# Substitutions in a nanobody against an Ivy family lysozyme inhibitor

The target was an Ivy family c-type lysozyme inhibitor from Methylobacterium: MRTLLAALFLAATAGEAVAADVYLFDLLHRPDYKRAYSAMLKSNPALPKWVAAYSRTLNGPSQAAKDISADGETYLLADVCKVHDCMDHKLQVIFSPDGRQAWGRLYENGNISWIGRPSPGLRKAAEQIEF

The starting binder was a nanobody (VHH): EVQLVESGGGLVQPGGSLRLSCVGSGRTISENIMGWYRQAPGQEPEFLARITTSGKIYYADSVKGRFTISRDLAKSTVYLQMDYLKPEDTAVYYCNAMLPGGWSLAWGQGTQVTVSS

Folding the sequences together gives this model.
């Protein structure tokens, strides 16, 4: 007596069933992330124009977002740099797990500053990540 | 080696239309996020439009409703359709690819668009 095993073969090919990378410009088209980014900007009124305008201009290269773990939670780190000035002008934006809060790490000509006040655990985890 | 070549620029009257083309070497168009920027003399480069590898499209607010990015993977080409052109659109237009592993972009050599009566 032959047992028929119906194997459901799911072919995963290029461009199908593969999750696309997520970038800062993607996140800023989601209402909660856009609001979180805007709130982050308001916490520091002296930010560079290329940072303050980004949600409107989308002007600058980005890398794929990645997860960072802190305090038992998973945060999302996205980035952007100033077009034609990327070596000296870089921004990391970290979103809370629900996308409702954001914090920034700004690199300007060798100086690193925080935008907003993350928890000590998140700050420590983020400071291990190179620009 | 990534190579991008723009074409389709020229002189056009205000209110006119142009379609720019960007031909990419090899699998550049399918494997990278492709975009269009412009730069006028004395200005910083300005982002216009982006199409991701999955086909999602983004525009700068300044050109929404007038410019349309598209691509034809079979022809290894990205397009920028520009409608309702204004003198303020006068610039060199560049196609670009966001390369893996870094901040680097690959750029074409540019095509001049001049909007003048």
């Amino acid at each position: 007596m032959r047992t028929l095993l119906a194997a459901l073969f799911l072919a995963a090919t290029a461009g199908e069933a593969v999750a696309a990378d997520v970038y800062l410009f993607d996140l800023l088209h989601r209402p909660d992330y856009k609001r979180a980014y805007s709130a982050m900007l308001k916490s520091n009124p002296a930010l560079p124009k290329w940072v303050a305008a980004y949600s409107r201009t989308l002007n600058g290269p980005s890398q794929a977002a990645k997860d960072i773990s802190a305090d038992g939670e998973t945060y999302l780190l996205a980035d952007v740099c100033k077009v034609h000035d990327c070596m000296d002008h870089k921004l990391q934006v970290i979103f809370s797990p629900d996308g409702r809060q954001a914090w920034g790490r700004l690199y300007e000509n060798g100086n690193i500053s925080w935008i907003g006040r993350p928890s000590p655990g998140l700050r420590k985890a983020a400071e291990q990540i190179e620009f | 080696e990534v190579q991008l070549v723009e074409s389709g620029g020229g002189l056009v009257q205000p209110g006119g239309s142009l379609r720019l083309s960007c031909v990419g070497s090899g699998r550049t168009i399918s494997e990278n996020i492709m975009g269009w920027y412009r730069q006028a003399p004395g200005q910083e480069p300005e982002f216009l439009a982006r199409i991701t590898t999955s086909g999602k499209i983004y525009y700068a607010d300044s050109v929404k409703g007038r410019f349309t990015i598209s691509r034809d993977l079979a022809k290894s080409t990205v397009y920028l359709q520009m409608d309702y052109l204004k003198p303020e659109d006068t610039a060199v237009y560049y196609c670009n690819a966001m390369l893996p592993g870094g901040w680097s972009l690959a750029w074409g050599q540019g095509t001049q668009v001049t909007v003048s009566s």

The site comprised three target patches. Target Y23, F25, D26 and H29 mainly faced the binder's CDR1 and CDR2. Target L58 to Q63 ran past the framework, CDR2 and CDR3, while the target region from D79 to K90 met CDR3 and the framework. Numbering is sequential along each chain and follows no antibody scheme.

All structures and outcomes were computed, so experiments might show different effects on binding. Each design was made from the best one so far, called the template, and compared with it.

## 1. R50→L + Y58→M

In the starting CDR2, R50 rested against target F25 and hydrogen-bonded to the backbone of target L58. Binder Y58 touched target F25, D26, H29 and L58, with a hydrogen bond to D26. Predicted affinity decreased sharply, and no reliable binding pose emerged. Hydrophobic replacements probably could not make up for the lost polar groups, although neither change was isolated.

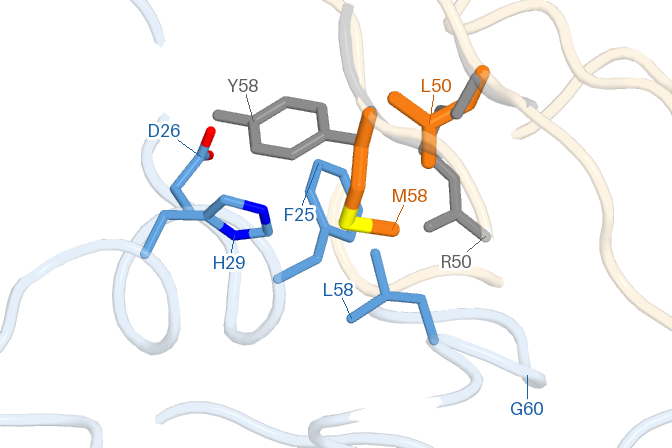
R50→L + Y58→M on the template's pose near target F25, D26 and L58, with old side chains gray, new ones orange and target residues blue. Only one of the repeated predictions is pictured each time, with dashes for its possible hydrogen bonds; some don't hold up in repeat predictions, and the text doesn't count them.

## 2. R50→I + W103→K

Besides replacing binder R50 next to target F25, this design changed W103 in CDR3, which lay against target P61 to Q63, D79 to C81, and K90. It ranked far lower and could not be placed with confidence. Isoleucine lacks arginine's side-chain donors and lysine lacks the broad indole ring, so two anchors may have gone at once.

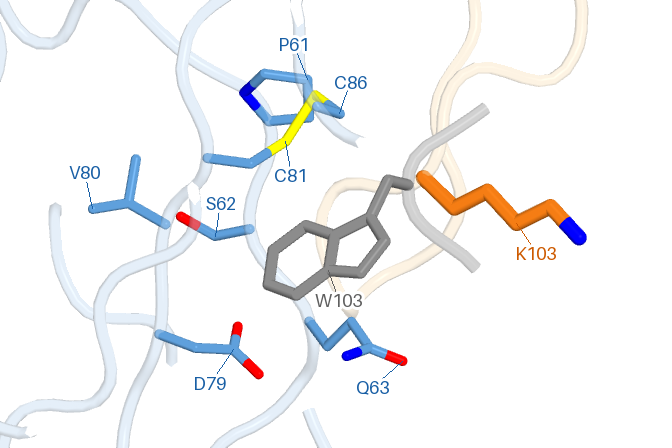
W103→K on the template's pose, among target P61, Q63, D79 and C81.

## 3. T52→S + P100→R + W103→M

Binder T52 in CDR2 only grazed target F25. In CDR3, P100 had no steady partner, whereas W103 spanned the target patches around P61 and C81. The combination was predicted to be very harmful. With the pose uncertain, loss of the indole was a plausible cause, though removing proline could also have loosened the loop.

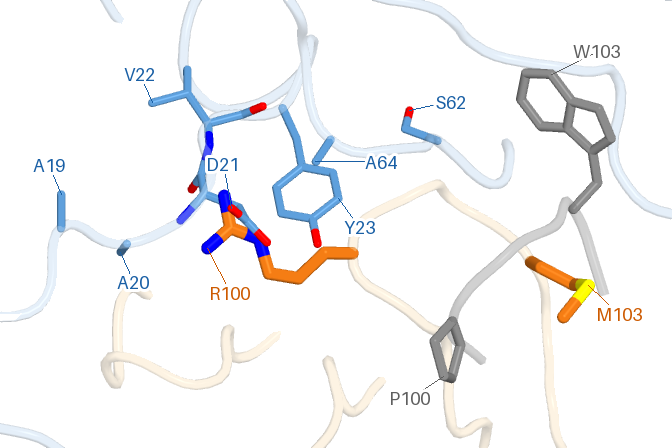
W103→M + P100→R on the template's pose, near target D21, Y23 and S62.

## 4. R50→T + Y58→S

Small hydroxyl-bearing residues replaced the CDR2 pair that covered target F25 and hydrogen-bonded to target L58 and D26. These changes were expected to reduce affinity greatly, and the binder found no convincing position. Polarity alone seemed insufficient, perhaps because threonine could not reach the backbone that arginine had bound.

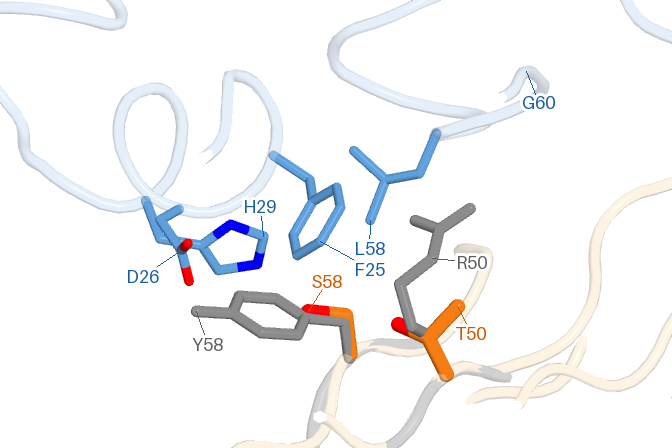
R50→T + Y58→S on the template's pose, beside target F25, D26, H29 and L58.

## 5. W103→M + S104→G + L105→S

Within CDR3, W103 made broad contact that included target P61 and C81, S104 had no lasting partner, and L105 leaned on target P61. The design ranked lower. In a shifted pose, binder M103 merely brushed target M87, while binder S105 touched target C86 and G104 skimmed it. Binder Y37 gained a hydrogen bond to the backbone of target G60, but some packing on target H29, L58 and H84 was lost. A smaller, more flexible loop probably filled the site less well.

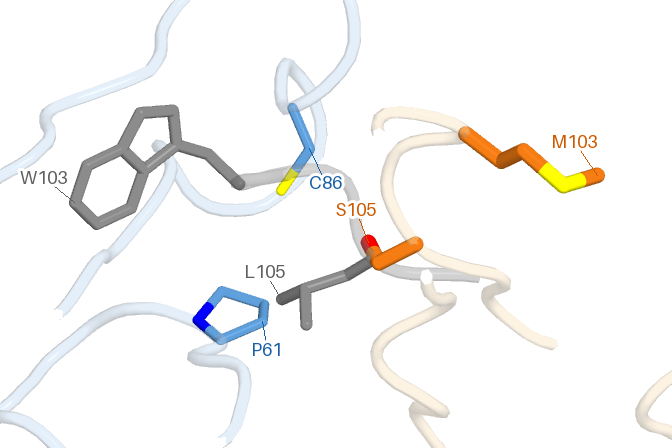
W103→M + L105→S near target P61 and C86, with the template overlaid on the new pose.

## 6. K56→I + Y58→P

Both CDR2 residues engaged target D26, K56 through a salt bridge and Y58 through a hydrogen bond. Predicted affinity fell steeply, leaving no dependable pose to inspect. Beyond the loss of those polar contacts, proline may have distorted the binder strand, since it restricts the backbone and lacks an amide hydrogen.

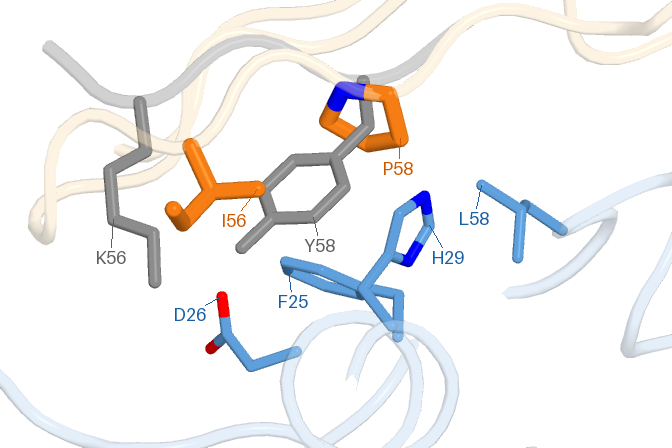
K56→I + Y58→P on the template's pose, facing target F25, D26 and H29.

## 7. I33→P + T52→Y + W103→F

Binder I33 in CDR1 touched target Y23, binder T52 lay at the edge of target F25, and binder W103 reached from target P61 to K90. Together the changes were predicted to be strongly harmful, and the binding geometry was unresolved. Keeping an aromatic ring at binder position 103 did not suffice here, but the proline or the bulky tyrosine could equally have been responsible.

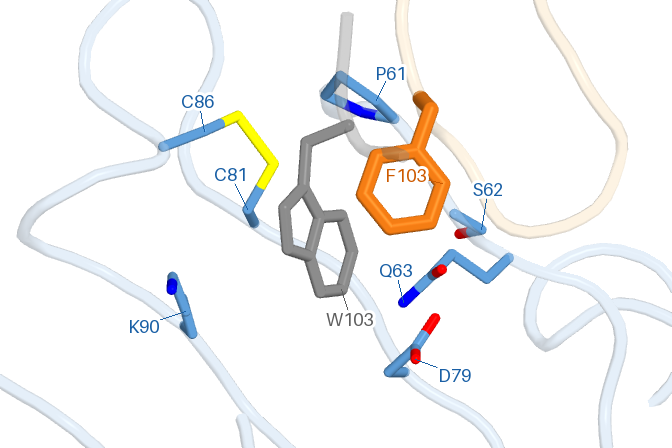
W103→F on the template's pose, among target P61, D79, C81 and K90.

## 8. R50→I + G101→H + G102→P

Binder R50 contacted target F25 and L58, while the two CDR3 glycines made only glancing contact with target Q63. This design ranked far below the template and had no trustworthy pose. Losing the arginine's hydrogen bond may have mattered, as may restricting a loop whose glycines allowed a tight turn.

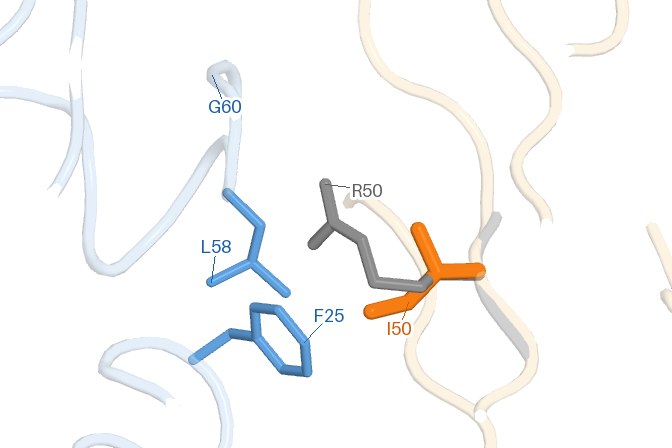
R50→I on the template's pose, beside target F25, L58 and G60.

## 9. K56→R + L105→V

Binder K56 formed a salt bridge with target D26, and binder L105 sat against target P61. Predicted affinity increased greatly, and this design became the template.

Binder R56 formed salt bridges with both target D21 and D26 and hydrogen-bonded to the D21 backbone. Binder V105 kept target P61 and added C86. Elsewhere, binder S54 bonded to target D21 and binder I33 reached target F25, while binder M98 left target Y23 and F25 for Q63. The wider guanidinium group may have suited the two acids, and compact valine may have fitted better near the cysteine. Their contributions were not separated.

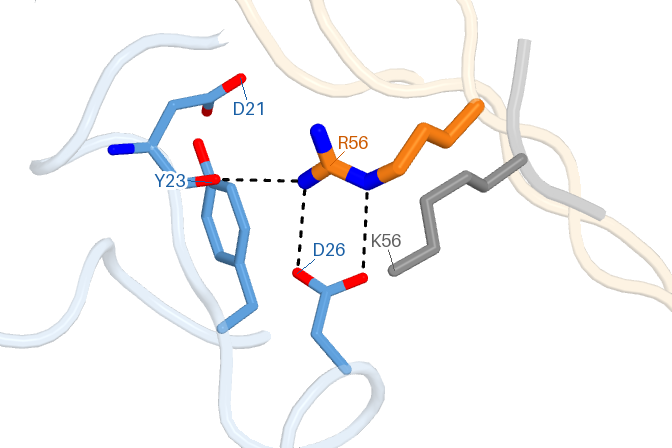
K56→R with target D21, Y23 and D26.

## 10. I33→V + R56→D + Y58→D

In the new template, I33 touched target Y23 and F25, and R56 paired with target D21 and D26. Binder Y58 lay on target F25 and H29 and bonded to D26. The changes were expected to enhance affinity and were carried forward.

Binder V33 retained only target Y23, binder D56 had no steady contact, and binder D58 hydrogen-bonded to target H29. Binder M98 gained target P61, while binder S54 lost its bond to target D21. Aspartate may have been a good partner for the histidine, but with so much lost, the contacts did not readily explain the gain.

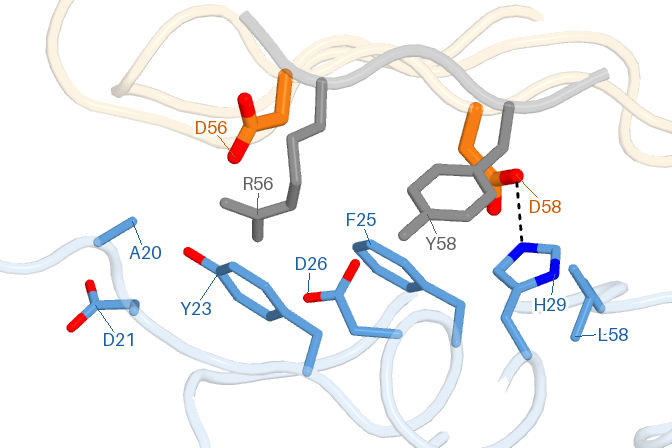
R56→D + Y58→D near target D21, F25, D26 and H29.

## 11. R50→V + W103→T

Binder R50 now bonded to the backbones of target L58 and G60 while resting on F25. Binder W103 touched target D79, C81, C86, K90, Q92 and F131. A large decrease in predicted affinity followed. The binder adopted a different pose in which neither new residue held a steady contact, suggesting that short, branched side chains could not reach these surfaces.

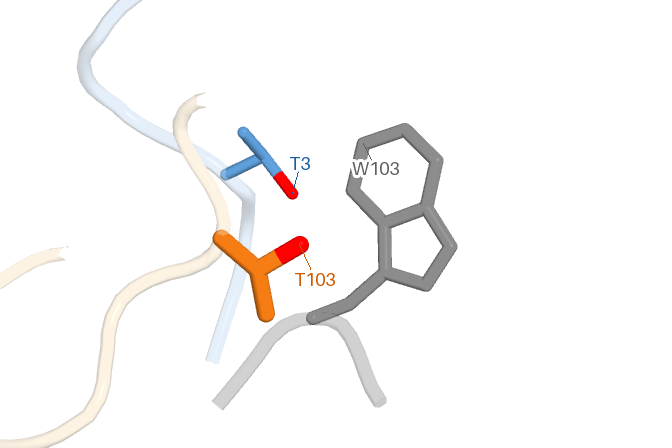
W103→T near target T3, with the template overlaid on the new pose.

## 12. V33→L + G102→P

Binder V33 contacted target Y23, and binder G102 lightly brushed target Q63 and M87. The pair was predicted to be harmful. Binder L33 added target F25, while binder P102 still only grazed target Q63. Binder W103 exchanged target C86 and F131 for Q63 and V80, and binder V105 lost target P61. Proline may have reshaped CDR3 unfavorably, although a cost from leucine could not be excluded.

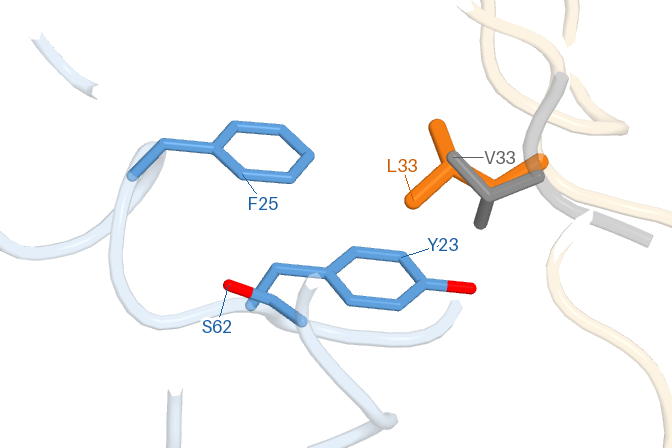
V33→L beside target Y23, F25 and S62.

## 13. D58→K + L99→Q

Binder D58 hydrogen-bonded to target H29, whereas L99 in CDR3 scarcely met target Q63. The design ranked much lower, with no well-defined pose. A long, positive side chain may have suited the histidine poorly, or the leucine may have supported the loop's shape.

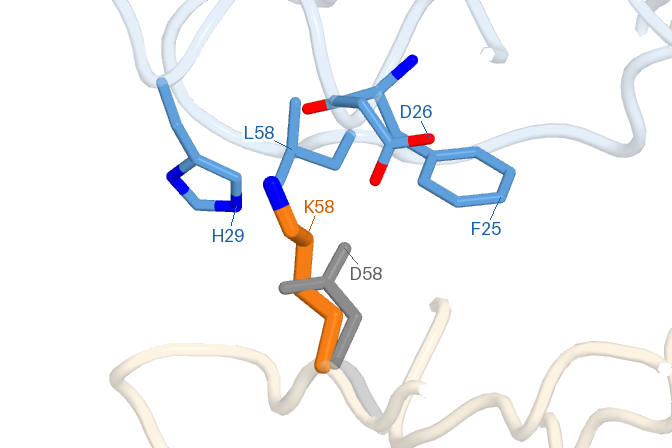
D58→K on the template's pose, near target F25, D26 and H29.

## 14. M98→Q + G101→Q + G102→Y

In CDR3, M98 lay along target P61, S62 and Q63, and both glycines skimmed target Q63. These changes were expected to reduce affinity markedly. Binder Q98 kept target P61 and bonded to the target S62 backbone, but binder Q101 and Y102 gained no firm contact. Framework Y37 lost its packing and hydrogen bond with target G60. The added bulk perhaps strained the loop and disturbed the neighboring interface.

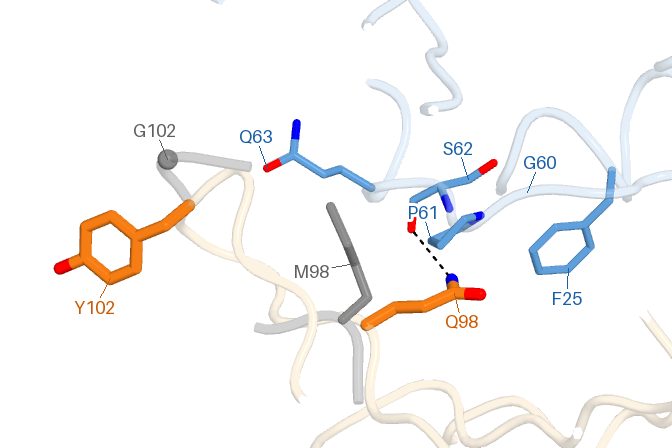
M98→Q + G102→Y along target G60, P61, S62 and Q63.

## 15. R50→V + D58→W + M98→Q

Binder R50 bonded to the target backbone at L58 and G60, binder D58 to target H29, and binder M98 covered target P61 to Q63. Predicted affinity decreased greatly. Binder V50 still touched target F25 but made neither backbone bond. Binder W58 spread over target F25, D26 and H29, and binder Q98 again bonded to target S62. These contacts apparently could not replace those lost, though no single change could be blamed.

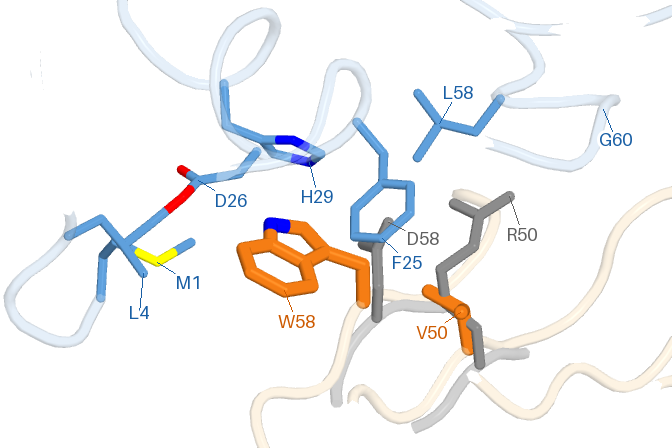
R50→V + D58→W near target F25, D26, H29, L58 and G60.

## The final design and the target's preferences

Design 10 was the best overall and ranked far higher than the start, carrying I33→V + K56→D + Y58→D + L105→V: EVQLVESGGGLVQPGGSLRLSCVGSGRTISENVMGWYRQAPGQEPEFLARITTSGDIDYADSVKGRFTISRDLAKSTVYLQMDYLKPEDTAVYYCNAMLPGGWSVAWGQGTQVTVSS

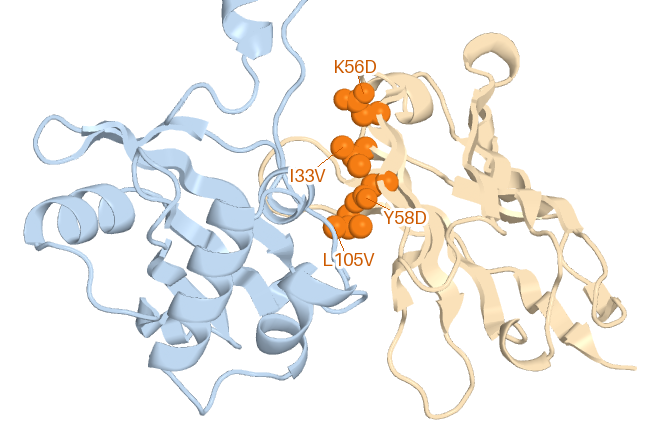
The final complex, with the target pale blue, the binder pale orange and side chains that differ from the start as orange spheres.

Its interface was predicted with confidence and drew heavily on framework residues that were never varied. Binder Y37, P45 and F47 met target L58 to G60, while binder Y94 and W107 covered target H84, with W107 also touching target V83.

The predictions favored arginine at binder position 50, long enough to lie on target F25 and donate hydrogen bonds to the target backbone. They also favored tryptophan at binder position 103, presenting a broad ring to the surface around target C81 and K90. Every design replacing either ranked lower, although always alongside other changes.

Around these apparent anchors, the preferred binder had compact valines at 33 and 105, methionine at 98 along target P61 to Q63, and aspartate at 58 as a partner for target H29. In that combination, salt bridges from binder position 56 were dispensable. The predictions disfavored combinations that shortened the anchors, introduced prolines or replaced the CDR3 glycines, even when new contacts formed.